# NinB and a Nanobody: Reading an Interface One Mutation at a Time

Target, NinB protein (possibly one domain of it): MEATIIKKDGKATMDKDFNFMLSLLRNGEYTLTIKRKTKPRTLDQNALMWMWFRCVGGALREFTGEAYWSTKEGVETIHDLYCKKFLTKMVITPKGERTELARGTKGLSTMEMSHFLDAVKTDIMTEYGIQLPLPTDQYYSAFAAEYETKY

Parent sequence at the outset, a nanobody, with each chain numbered sequentially from its first residue: QVQLQESGGGLVQAGGSLRLSCTVSGRSSVRLSMGWFRQAAGKGREFVAAMRSSDGSTYHTDSVKGRFTISKDSAKNTMYLQMNSLKPEDTAVYYCAHVFGLSPNPDDQVALNWGQGTQVTVSS

Predicted structure:
């Protein structure tokens, strides 16, 4: 039998009545196990994006011999280059001039971020032959373990 | 260690030709997107030409289009820049480089690394 505990601001609640749960048990000894709930969460697109860019940074380091690309700064540069490539919009200045303004990924909607991630995935596969995984892919766990946080 | 080594530069008269070579050594390959940049004295580096890895498409800055041709020889791990109808304005140090995600806008091309460069001097 299982129940979910939510602890917030030092206050704990359960989704089931604990005394009722105990009333269902036969006489005997039992082990009570409380463990952190780990699953499932919705896709964290921002975390996925940064894992992808860390992978790309490692690959660019291997291809170019430049350690810069695998650093935090290098990975942030990769982010900014892809924002310039795929998130640029045309704006009209107060003087009536057309210019390009690159957006960041902060403040994108879920749909806008999904389109951006799809464009990045396609570009990386086309240009470098690297397949960036989605959470539904069977090799995602190994990928996430390698690239989750490396700084 | 990946190294890019340019050669083939020199002095040539206007209207002449040169062929530059870039040999890639280490764990890298000319099958990746690569290109040429140049830097004239007192100026920033500018994009010249590149070849996309995925389909072999070529990109040239407007000032060299029709005069310069980029090519690769994968067996020799070497990229070439054939420069014809040279002008004094083509005088520069020429660098080969790996290029990030080629942009259709020549001013947006990004080099990921650099060779040591080779001097091209075009006399009038």
């Amino acid at each position: 039998m299982e129940a979910t505990i939510i602890k917030k601001d030092g206050k704990a609640t359960m989704d089931k009545d604990f005394n009722f749960m105990l009333s269902l048990l036969r006489n005997g000894e039992y082990t009570l196990t409380i463990k952190r709930k780990t699953k499932p969460r919705t896709l964290d697109q921002n975390a996925l994006m940064w894992m992808w860019f860390r992978c790309v940074g490692g690959a660019l380091r291997e291809f170019t011999g430049e350690a810069y690309w695998s650093t935090k700064e290098g990975v942030e540069t990769i982010h900014d280059l892809y924002c310039k490539k795929f998130l640029t919009k045309m704006v009209i200045t107060p003087k009536g001039e057309r210019t390009e303004l690159a957006r960041g990924t902060k403040g994108l909607s879920t749909m806008e971020m999904s389109h951006f991630l799809d464009a990045v995935k396609t570009d990386i596969m086309t240009e470098y032959g690297i397949q960036l995984p989605l959470p539904t892919d069977q090799y995602y766990s190994a990928f996430a373990a390698e690239y989750e946080t490396k700084y | 260690q990946v190294q890019l080594q340019e050669s083939g530069g020199g002095l040539v008269q206007a209207g002449g030709s040169l062929r530059l070579s870039c040999t890639v050594s280490g764990r890298s390959s000319v099958r990746l997107s690569m290109g040429w940049f140049r830097q004239a004295a007192g100026k920033g580096r500018e994009f010249v030409a590149a070849m996309r890895s995925s389909d072999g498409s070529t990109y040239h800055t407007d000032s060299v289009k029709g005069r310069f041709t980029i090519s690769k020889d994968s067996a020799k791990n070497t990229m070439y820049l054939q420069m014809n109808s040279l002008k004094p304005e083509d005088t520069a140090v020429y660098y080969c480089a790996h290029v990030f995600g080629l942009s259709p806008n020549p001013d947006d091309q990004v080099a990921l690394n650099w060779g040591q460069g080779t001097q091209v001097t075009v006399s009038s």

The structures and the binding effects described here are all computed, not measured, so experiments might disagree with them.

## CDR3 beside Lys85

The first step is G101H, in the binder's third loop, CDR3. Gly101 has no side chain to offer and only grazes the target's Lys85 and Tyr128. The predicted binding outcome for G101H, with the parent sequence as the point of comparison, is a gain, so His101 is carried forward. The backbone of His101 now hydrogen-bonds to Lys85. There are costs: binder Asp108 loses its salt bridge with target Lys84, and binder Arg52 comes close to the like-charged Lys85. The new backbone bond may outweigh them, but the contacts show no clear role for the imidazole ring itself.

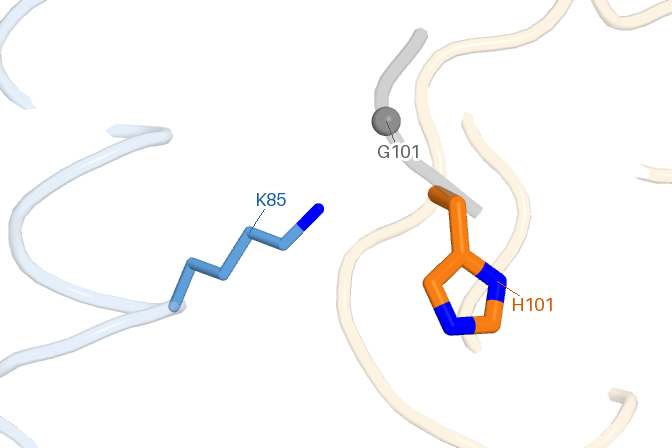
Close-up of G101H near the target's Lys85, with the old side chain in gray, the new one in orange and target residues in blue. Here and below, any dashes link polar atoms that lie close in one sampled model; the text follows the consensus of the predictions, so the two can differ.

## CDR1 facing Phe63, Glu127 and Tyr128

The next step makes two mutations in CDR1, L32I and S33P. Leu32 packs against Phe63 and Tyr128, both on target helices, while Ser33 hydrogen-bonds to the helical Glu127. With L32I and S33P together, the binder's modeled hold on the target is tighter, and both join the parent sequence. Ile32 keeps the same two neighbors. Pro33 gives up the hydrogen bond but packs on Glu127 and Tyr128, and the backbone of nearby Val99 gains a hydrogen bond to Tyr128. Added nonpolar contact with Tyr128 probably helps, though the pair can't be split into separate contributions.

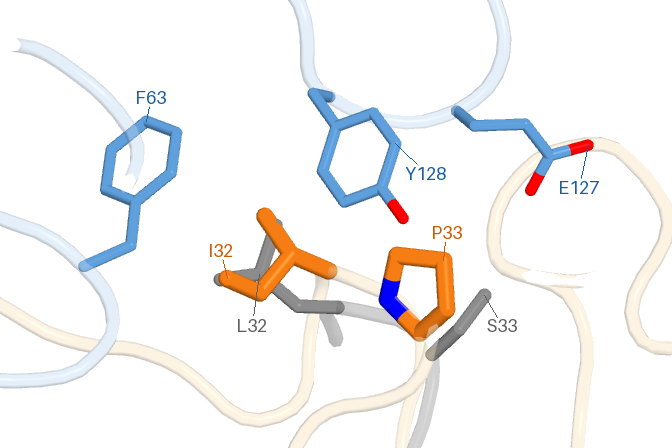
Close-up of L32I and S33P with the target's Phe63, Glu127 and Tyr128.

## CDR3 around Leu112

Two CDR3 mutations come together here, H101L and L112V. In the parent sequence, the backbone of His101 bonds to Lys85, while Leu112 packs on Leu60, Thr64 and Trp69 and its backbone hydrogen-bonds to Trp69. H101L with L112V is predicted to make a worse binder, and the parent sequence stands. The whole binder shifts in the model. Leu101 now packs on Leu81 and Tyr82, but Val112 no longer reaches Leu60 and its backbone bond to Trp69 is gone. Valine is smaller than leucine, which may explain the lost contact, but the blame can't be divided between the two mutations.

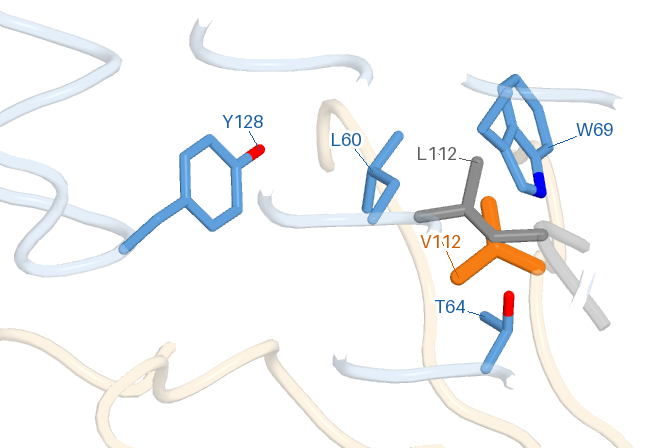
Close-up of L112V with the target's Leu60, Thr64, Trp69 and Tyr128.

The next step changes Leu112 alone, to arginine: L112R. What is at stake is the same packing on Leu60, Thr64 and Trp69, along with the backbone bond to Trp69. In the model, L112R seems to diminish affinity severely, and the parent sequence is kept. The binder can no longer be placed with confidence, so there are no new contacts to interpret. A likely reason is that a long, charged side chain suits a largely nonpolar surface poorly.

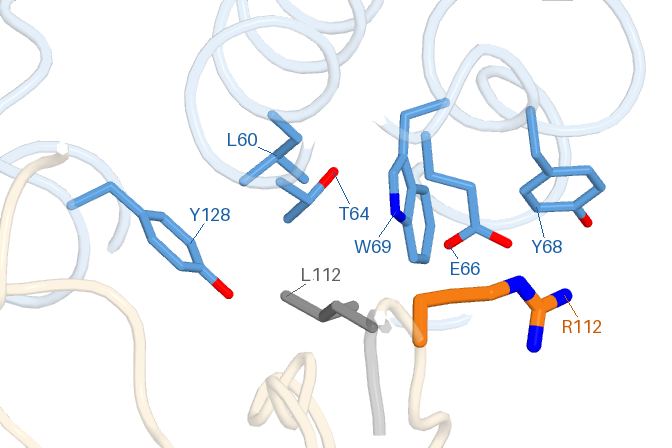
Close-up of L112R with the target's Leu60, Thr64, Glu66, Tyr68, Trp69 and Tyr128.

L102F and L112I are then made together. Leu102 packs on Leu81, Lys84 and Lys85 of the target; Leu112 holds the position just described. Modeling suggests that, upon L102F and L112I, the binder loses a great deal of affinity for the target, so neither is kept. Phe102 trades its lysine packing for Tyr82, although its backbone now bonds to that of Lys85. Ile112 keeps Thr64, Trp69 and the backbone bond but loses Leu60. Ile112 has leucine's size but a different shape, which may matter; the contacts alone don't account for so large a drop.

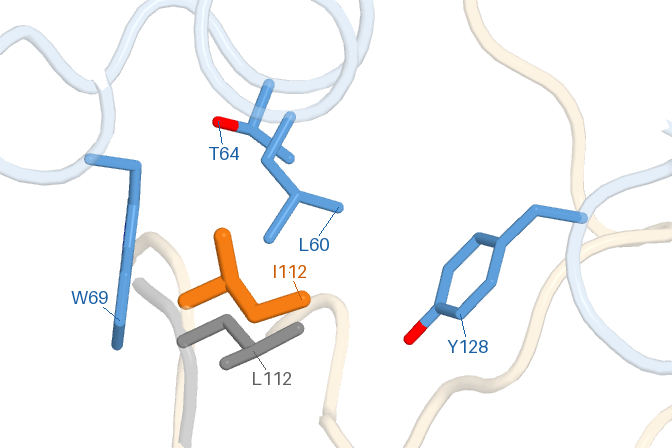
Close-up of L112I with the target's Leu60, Thr64, Trp69 and Tyr128.

## The start of CDR1, near Phe63

This step is S28D. The side chain of Ser28 hydrogen-bonds to the backbone of Phe63, and the residue also packs on that phenylalanine. For the S28D variant, predicted target affinity is similar to that of the parent sequence, which remains in place. Asp28 makes no lasting contact of its own. Its neighbors seem to compensate: Ser29 takes up a side-chain hydrogen bond to the backbone of Phe63, and Arg27 packs on Glu62 and Phe63.

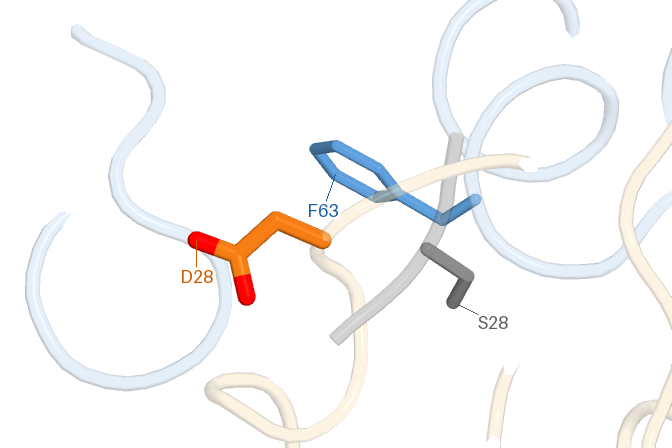
Close-up of S28D with the target's Phe63.

The same position next becomes methionine, S28M, again starting from Ser28 with its hydrogen bond to Phe63 and its packing there. The predicted binding outcome for S28M, measured against the parent sequence, is a gain, and Met28 is carried forward. The hydrogen bond disappears while the packing on Phe63 remains. Elsewhere, Arg27 gains a salt bridge with Glu146 and a hydrogen bond to Tyr147, and His98 packs on Thr64. A larger, nonpolar side chain plausibly suits the aromatic Phe63 better than serine does.

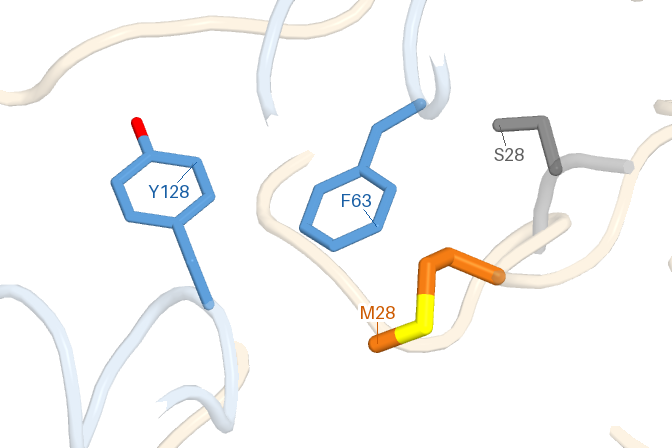
Close-up of S28M with the target's Phe63 and Tyr128.

Next door is R27N. Arg27 now forms salt bridges with two target glutamates, Glu62 and Glu146, and hydrogen-bonds to Tyr147. With R27N, the binder's hold on the target is predicted to be looser, and Arg27 stays. Asn27 has no steady contact with the target. Ser53 also loses its hydrogen bond to the backbone of Glu127, and Leu112 its packing on Tyr128. The simplest inference is electrostatic: asparagine is neutral and can't form a salt bridge with either glutamate.

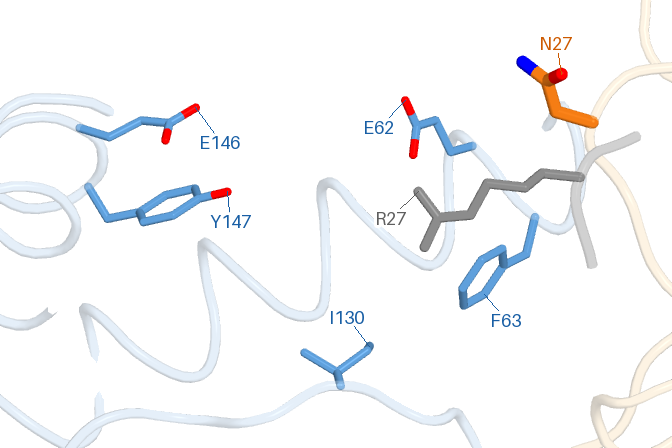
Close-up of R27N with the target's Glu62, Phe63, Ile130, Glu146 and Tyr147.

The following step returns to position 28 with M28T, where Met28 packs on Phe63. M28T is modeled as a worse binder, so methionine is retained. Thr28 still packs on Phe63 and even adds a side-chain hydrogen bond to its backbone. But Arg27 loses both its salt bridge with Glu146 and its bond to Tyr147, and Leu112 no longer packs on Tyr128. Threonine's smaller, more polar side chain probably gives Phe63 less nonpolar cover, and the added hydrogen bond doesn't make up for it.

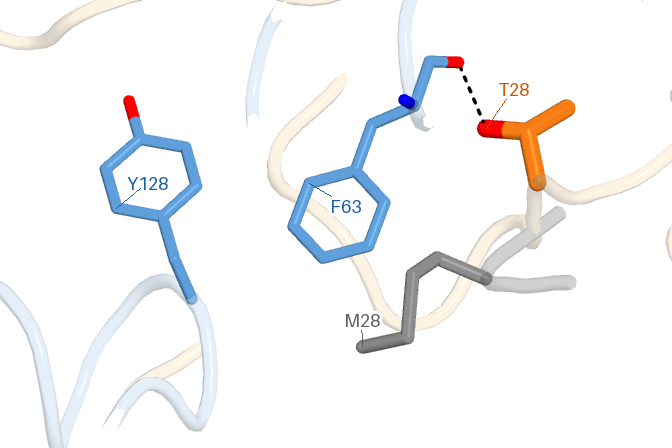
Close-up of M28T with the target's Phe63 and Tyr128.

## CDR2 and CDR3 changed together

S54T in CDR2 is paired with F100R in CDR3. Ser54 packs on Thr126 and hydrogen-bonds to Glu127, while Phe100 packs on Leu81, Tyr82 and Lys85. Together, S54T and F100R seem to diminish affinity drastically in the model, and the parent sequence is unchanged. No reliable placement results, so the contacts can't say which mutation matters more. One plausible problem is Arg100, which replaces an aromatic ring with a positive charge close to Lys85.

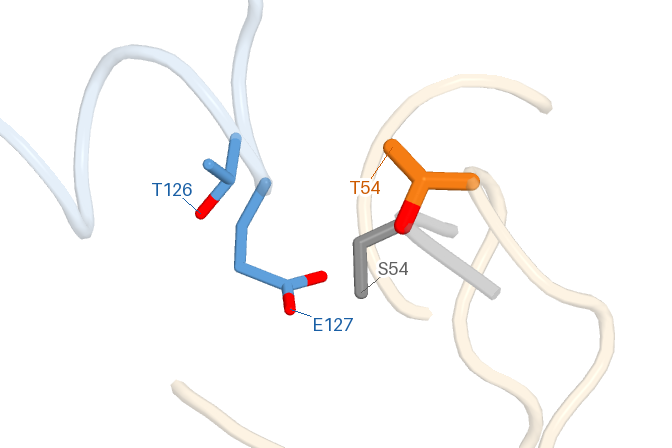
Close-up of S54T, laid onto the earlier design's pose, with the target's Thr126 and Glu127.

## CDR3 at Leu102 and Leu112

L102G and L112F now arrive as a pair. Leu102 packs on Leu81, Lys84 and Lys85; Leu112 packs on Thr64, Trp69 and Tyr128, with its backbone bonded to Trp69. Modeling suggests that, upon L102G and L112F, the binder loses much of its affinity for the target, and both leucines stay. Again the model settles on no trustworthy pose. Phenylalanine may be too bulky for position 112, but glycine also strips away a side chain, so this step alone can't separate the two.

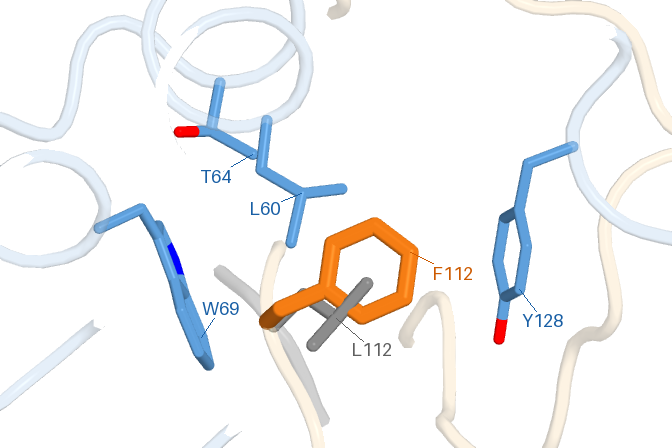
Close-up of L112F with the target's Leu60, Thr64, Trp69 and Tyr128.

## CDR1 at Arg31

This step is R31W. Arg31 sits at the edge of the interface, only just within reach of Glu127. For R31W, predicted target affinity is lower than for the parent sequence, and arginine is kept. Trp31 finds no stable partner on the target, and neighboring Arg27 loses its salt bridges with both Glu62 and Glu146. Tryptophan is uncharged, so the likely cost is a positive charge beside an acidic stretch of the target.

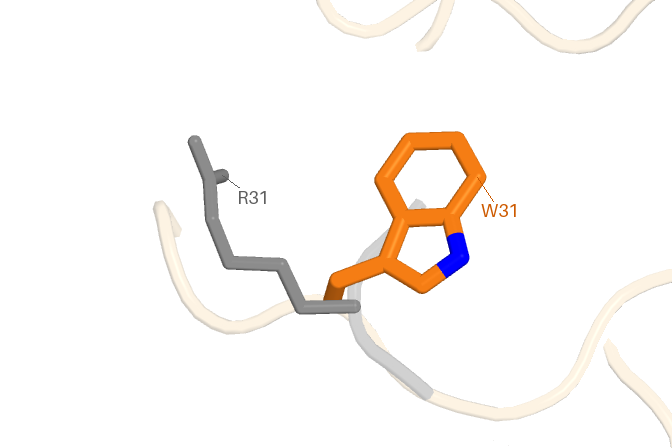
Close-up of R31W, where no target residue is near enough to be drawn.

The same arginine is then changed to tyrosine, R31Y, with the same slight contact to Glu127 at stake. The predicted binding outcome for R31Y, relative to the parent sequence, is a loss, and Arg31 remains. Tyr31 still grazes Glu127, but Arg27 loses Glu146 and Tyr147, and Leu112 loses its packing on Tyr128. The loss of positive charge is again a reasonable explanation, since tyrosine is neutral too.

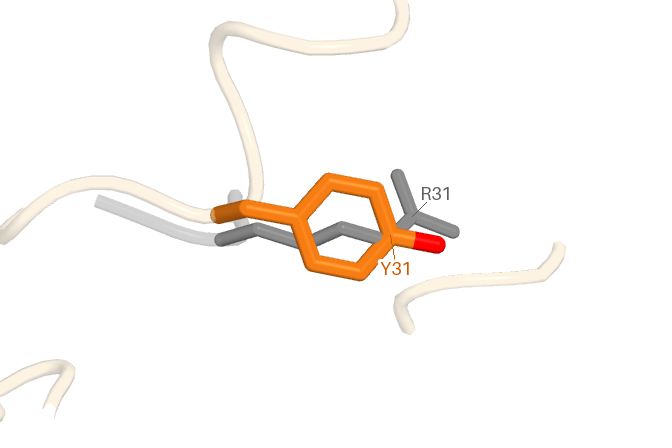
Close-up of R31Y, where no target residue is near enough to be drawn.

## CDR3 at Phe100 and Leu102

F100V tests position 100 by itself. Phe100 lies against Leu81, Tyr82 and Lys85. With F100V, the binder's hold on the target is predicted to be far looser, and phenylalanine stays. The model offers no dependable pose to read. Valine is nonpolar as well, so the likely deficit is size and aromatic surface, not polarity.

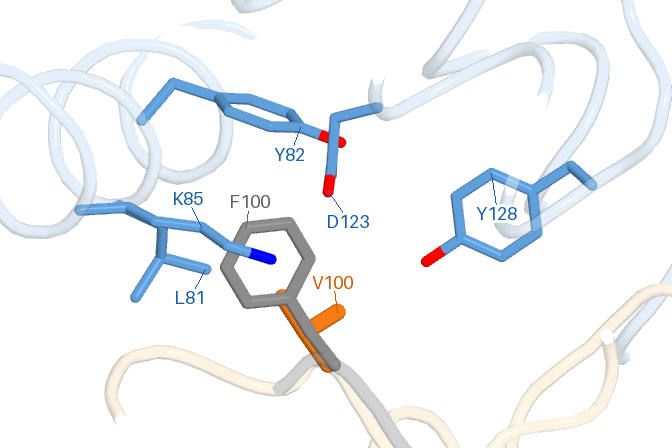
Close-up of F100V with the target's Leu81, Tyr82, Lys85, Asp123 and Tyr128.

L102G now appears without a partner, removing the side chain that packs on Leu81, Lys84 and Lys85. L102G on its own is predicted to bring no real change in binding, and the parent sequence is kept. Gly102 merely brushes Lys85. The lost packing evidently counts for little in the model, which shifts suspicion for the earlier paired loss toward Phe112.

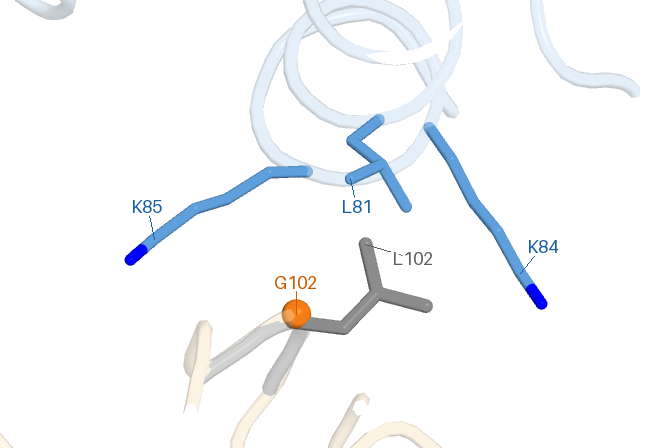
Close-up of L102G with the target's Leu81, Lys84 and Lys85.

## CDR3 near Thr64 and Glu66

H98Q and N113T are made together. His98 packs on Thr64; Asn113 packs on Thr64 and Glu66, and its side chain hydrogen-bonds to the backbone of Thr64. The H98Q and N113T pair seems to diminish affinity heavily in the model, so both original residues stay. Gln98 makes only marginal contact with Phe63 and Thr64. Thr113 keeps its packing but swaps the Thr64 bond for one to Glu66. Losing that bond may contribute, though the contact changes look small beside the drop, and the two mutations aren't separated.

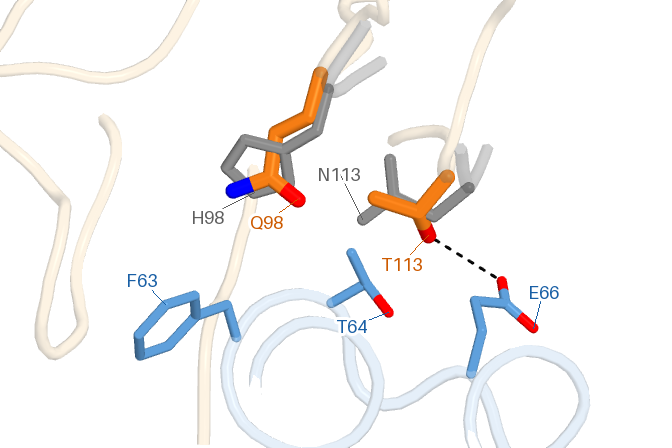
Close-up of H98Q and N113T with the target's Phe63, Thr64 and Glu66.

## CDR2 at Ser54

This step is S54I. Ser54 packs on Thr126 and hydrogen-bonds to Glu127. Modeling suggests that, upon S54I, the binder retains its affinity for the target, and the parent sequence stays as it is. Ile54 touches Thr126 and Glu127 only lightly, and the backbone of Ser53 loses its bond to Glu127. Isoleucine can't replace serine's side-chain hydrogen bond, so that bond probably contributes little here.

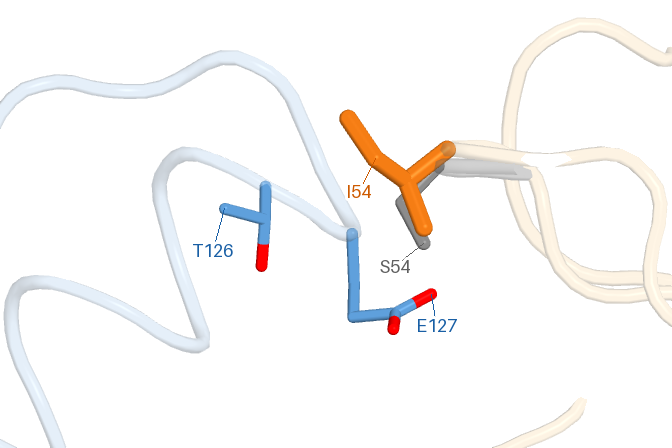
Close-up of S54I with the target's Thr126 and Glu127.

## The complete interface

The best design overall carries S28M, L32I, S33P and G101H, and is predicted to bind far better than the starting nanobody: QVQLQESGGGLVQAGGSLRLSCTVSGRMSVRIPMGWFRQAAGKGREFVAAMRSSDGSTYHTDSVKGRFTISKDSAKNTMYLQMNSLKPEDTAVYYCAHVFHLSPNPDDQVALNWGQGTQVTVSS

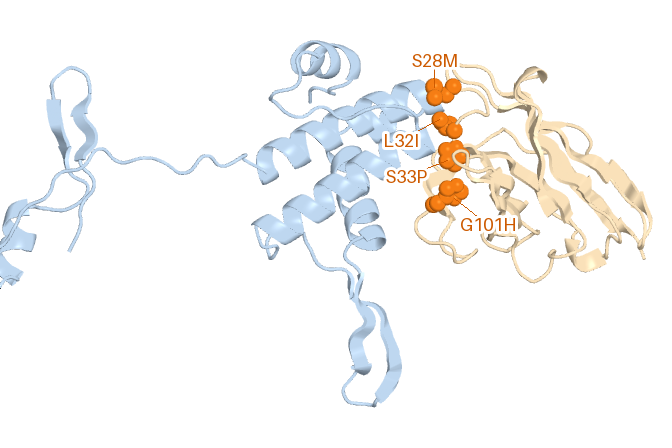
The whole final complex, with the target in pale blue, the binder in pale orange and the side chains that differ from the start shown as orange spheres.

## What this target wants from a binder

The predictions favor a large aromatic side chain at position 100, against Leu81, Tyr82 and Lys85: valine alone fails badly, and arginine fails in a pair. They favor leucine at 112, beside Thr64, Trp69 and Tyr128. Arginine there is clearly harmful by itself; valine, isoleucine and phenylalanine appear only in losing pairs, so the case against them is softer, though strongest for phenylalanine.

In CDR1, keep positive charge facing the target's glutamates. Arg27 outperforms asparagine, and Arg31 outperforms both tryptophan and tyrosine despite its slight contact. At 28, methionine against Phe63 is favored over serine and threonine, while aspartate merely matches serine. Ile32 and Pro33 are favored as a pair, with their separate shares unknown.

In CDR3, histidine is favored over glycine at 101; leucine there was tried only alongside another mutation. His98 and Asn113 are best left alone together, since which of them matters more is unresolved. Positions 54 and 102 look more forgiving: isoleucine and glycine, respectively, change little when made alone. Above all, avoid putting charge at 112, shrinking the aromatic at 100 or neutralizing the CDR1 arginines.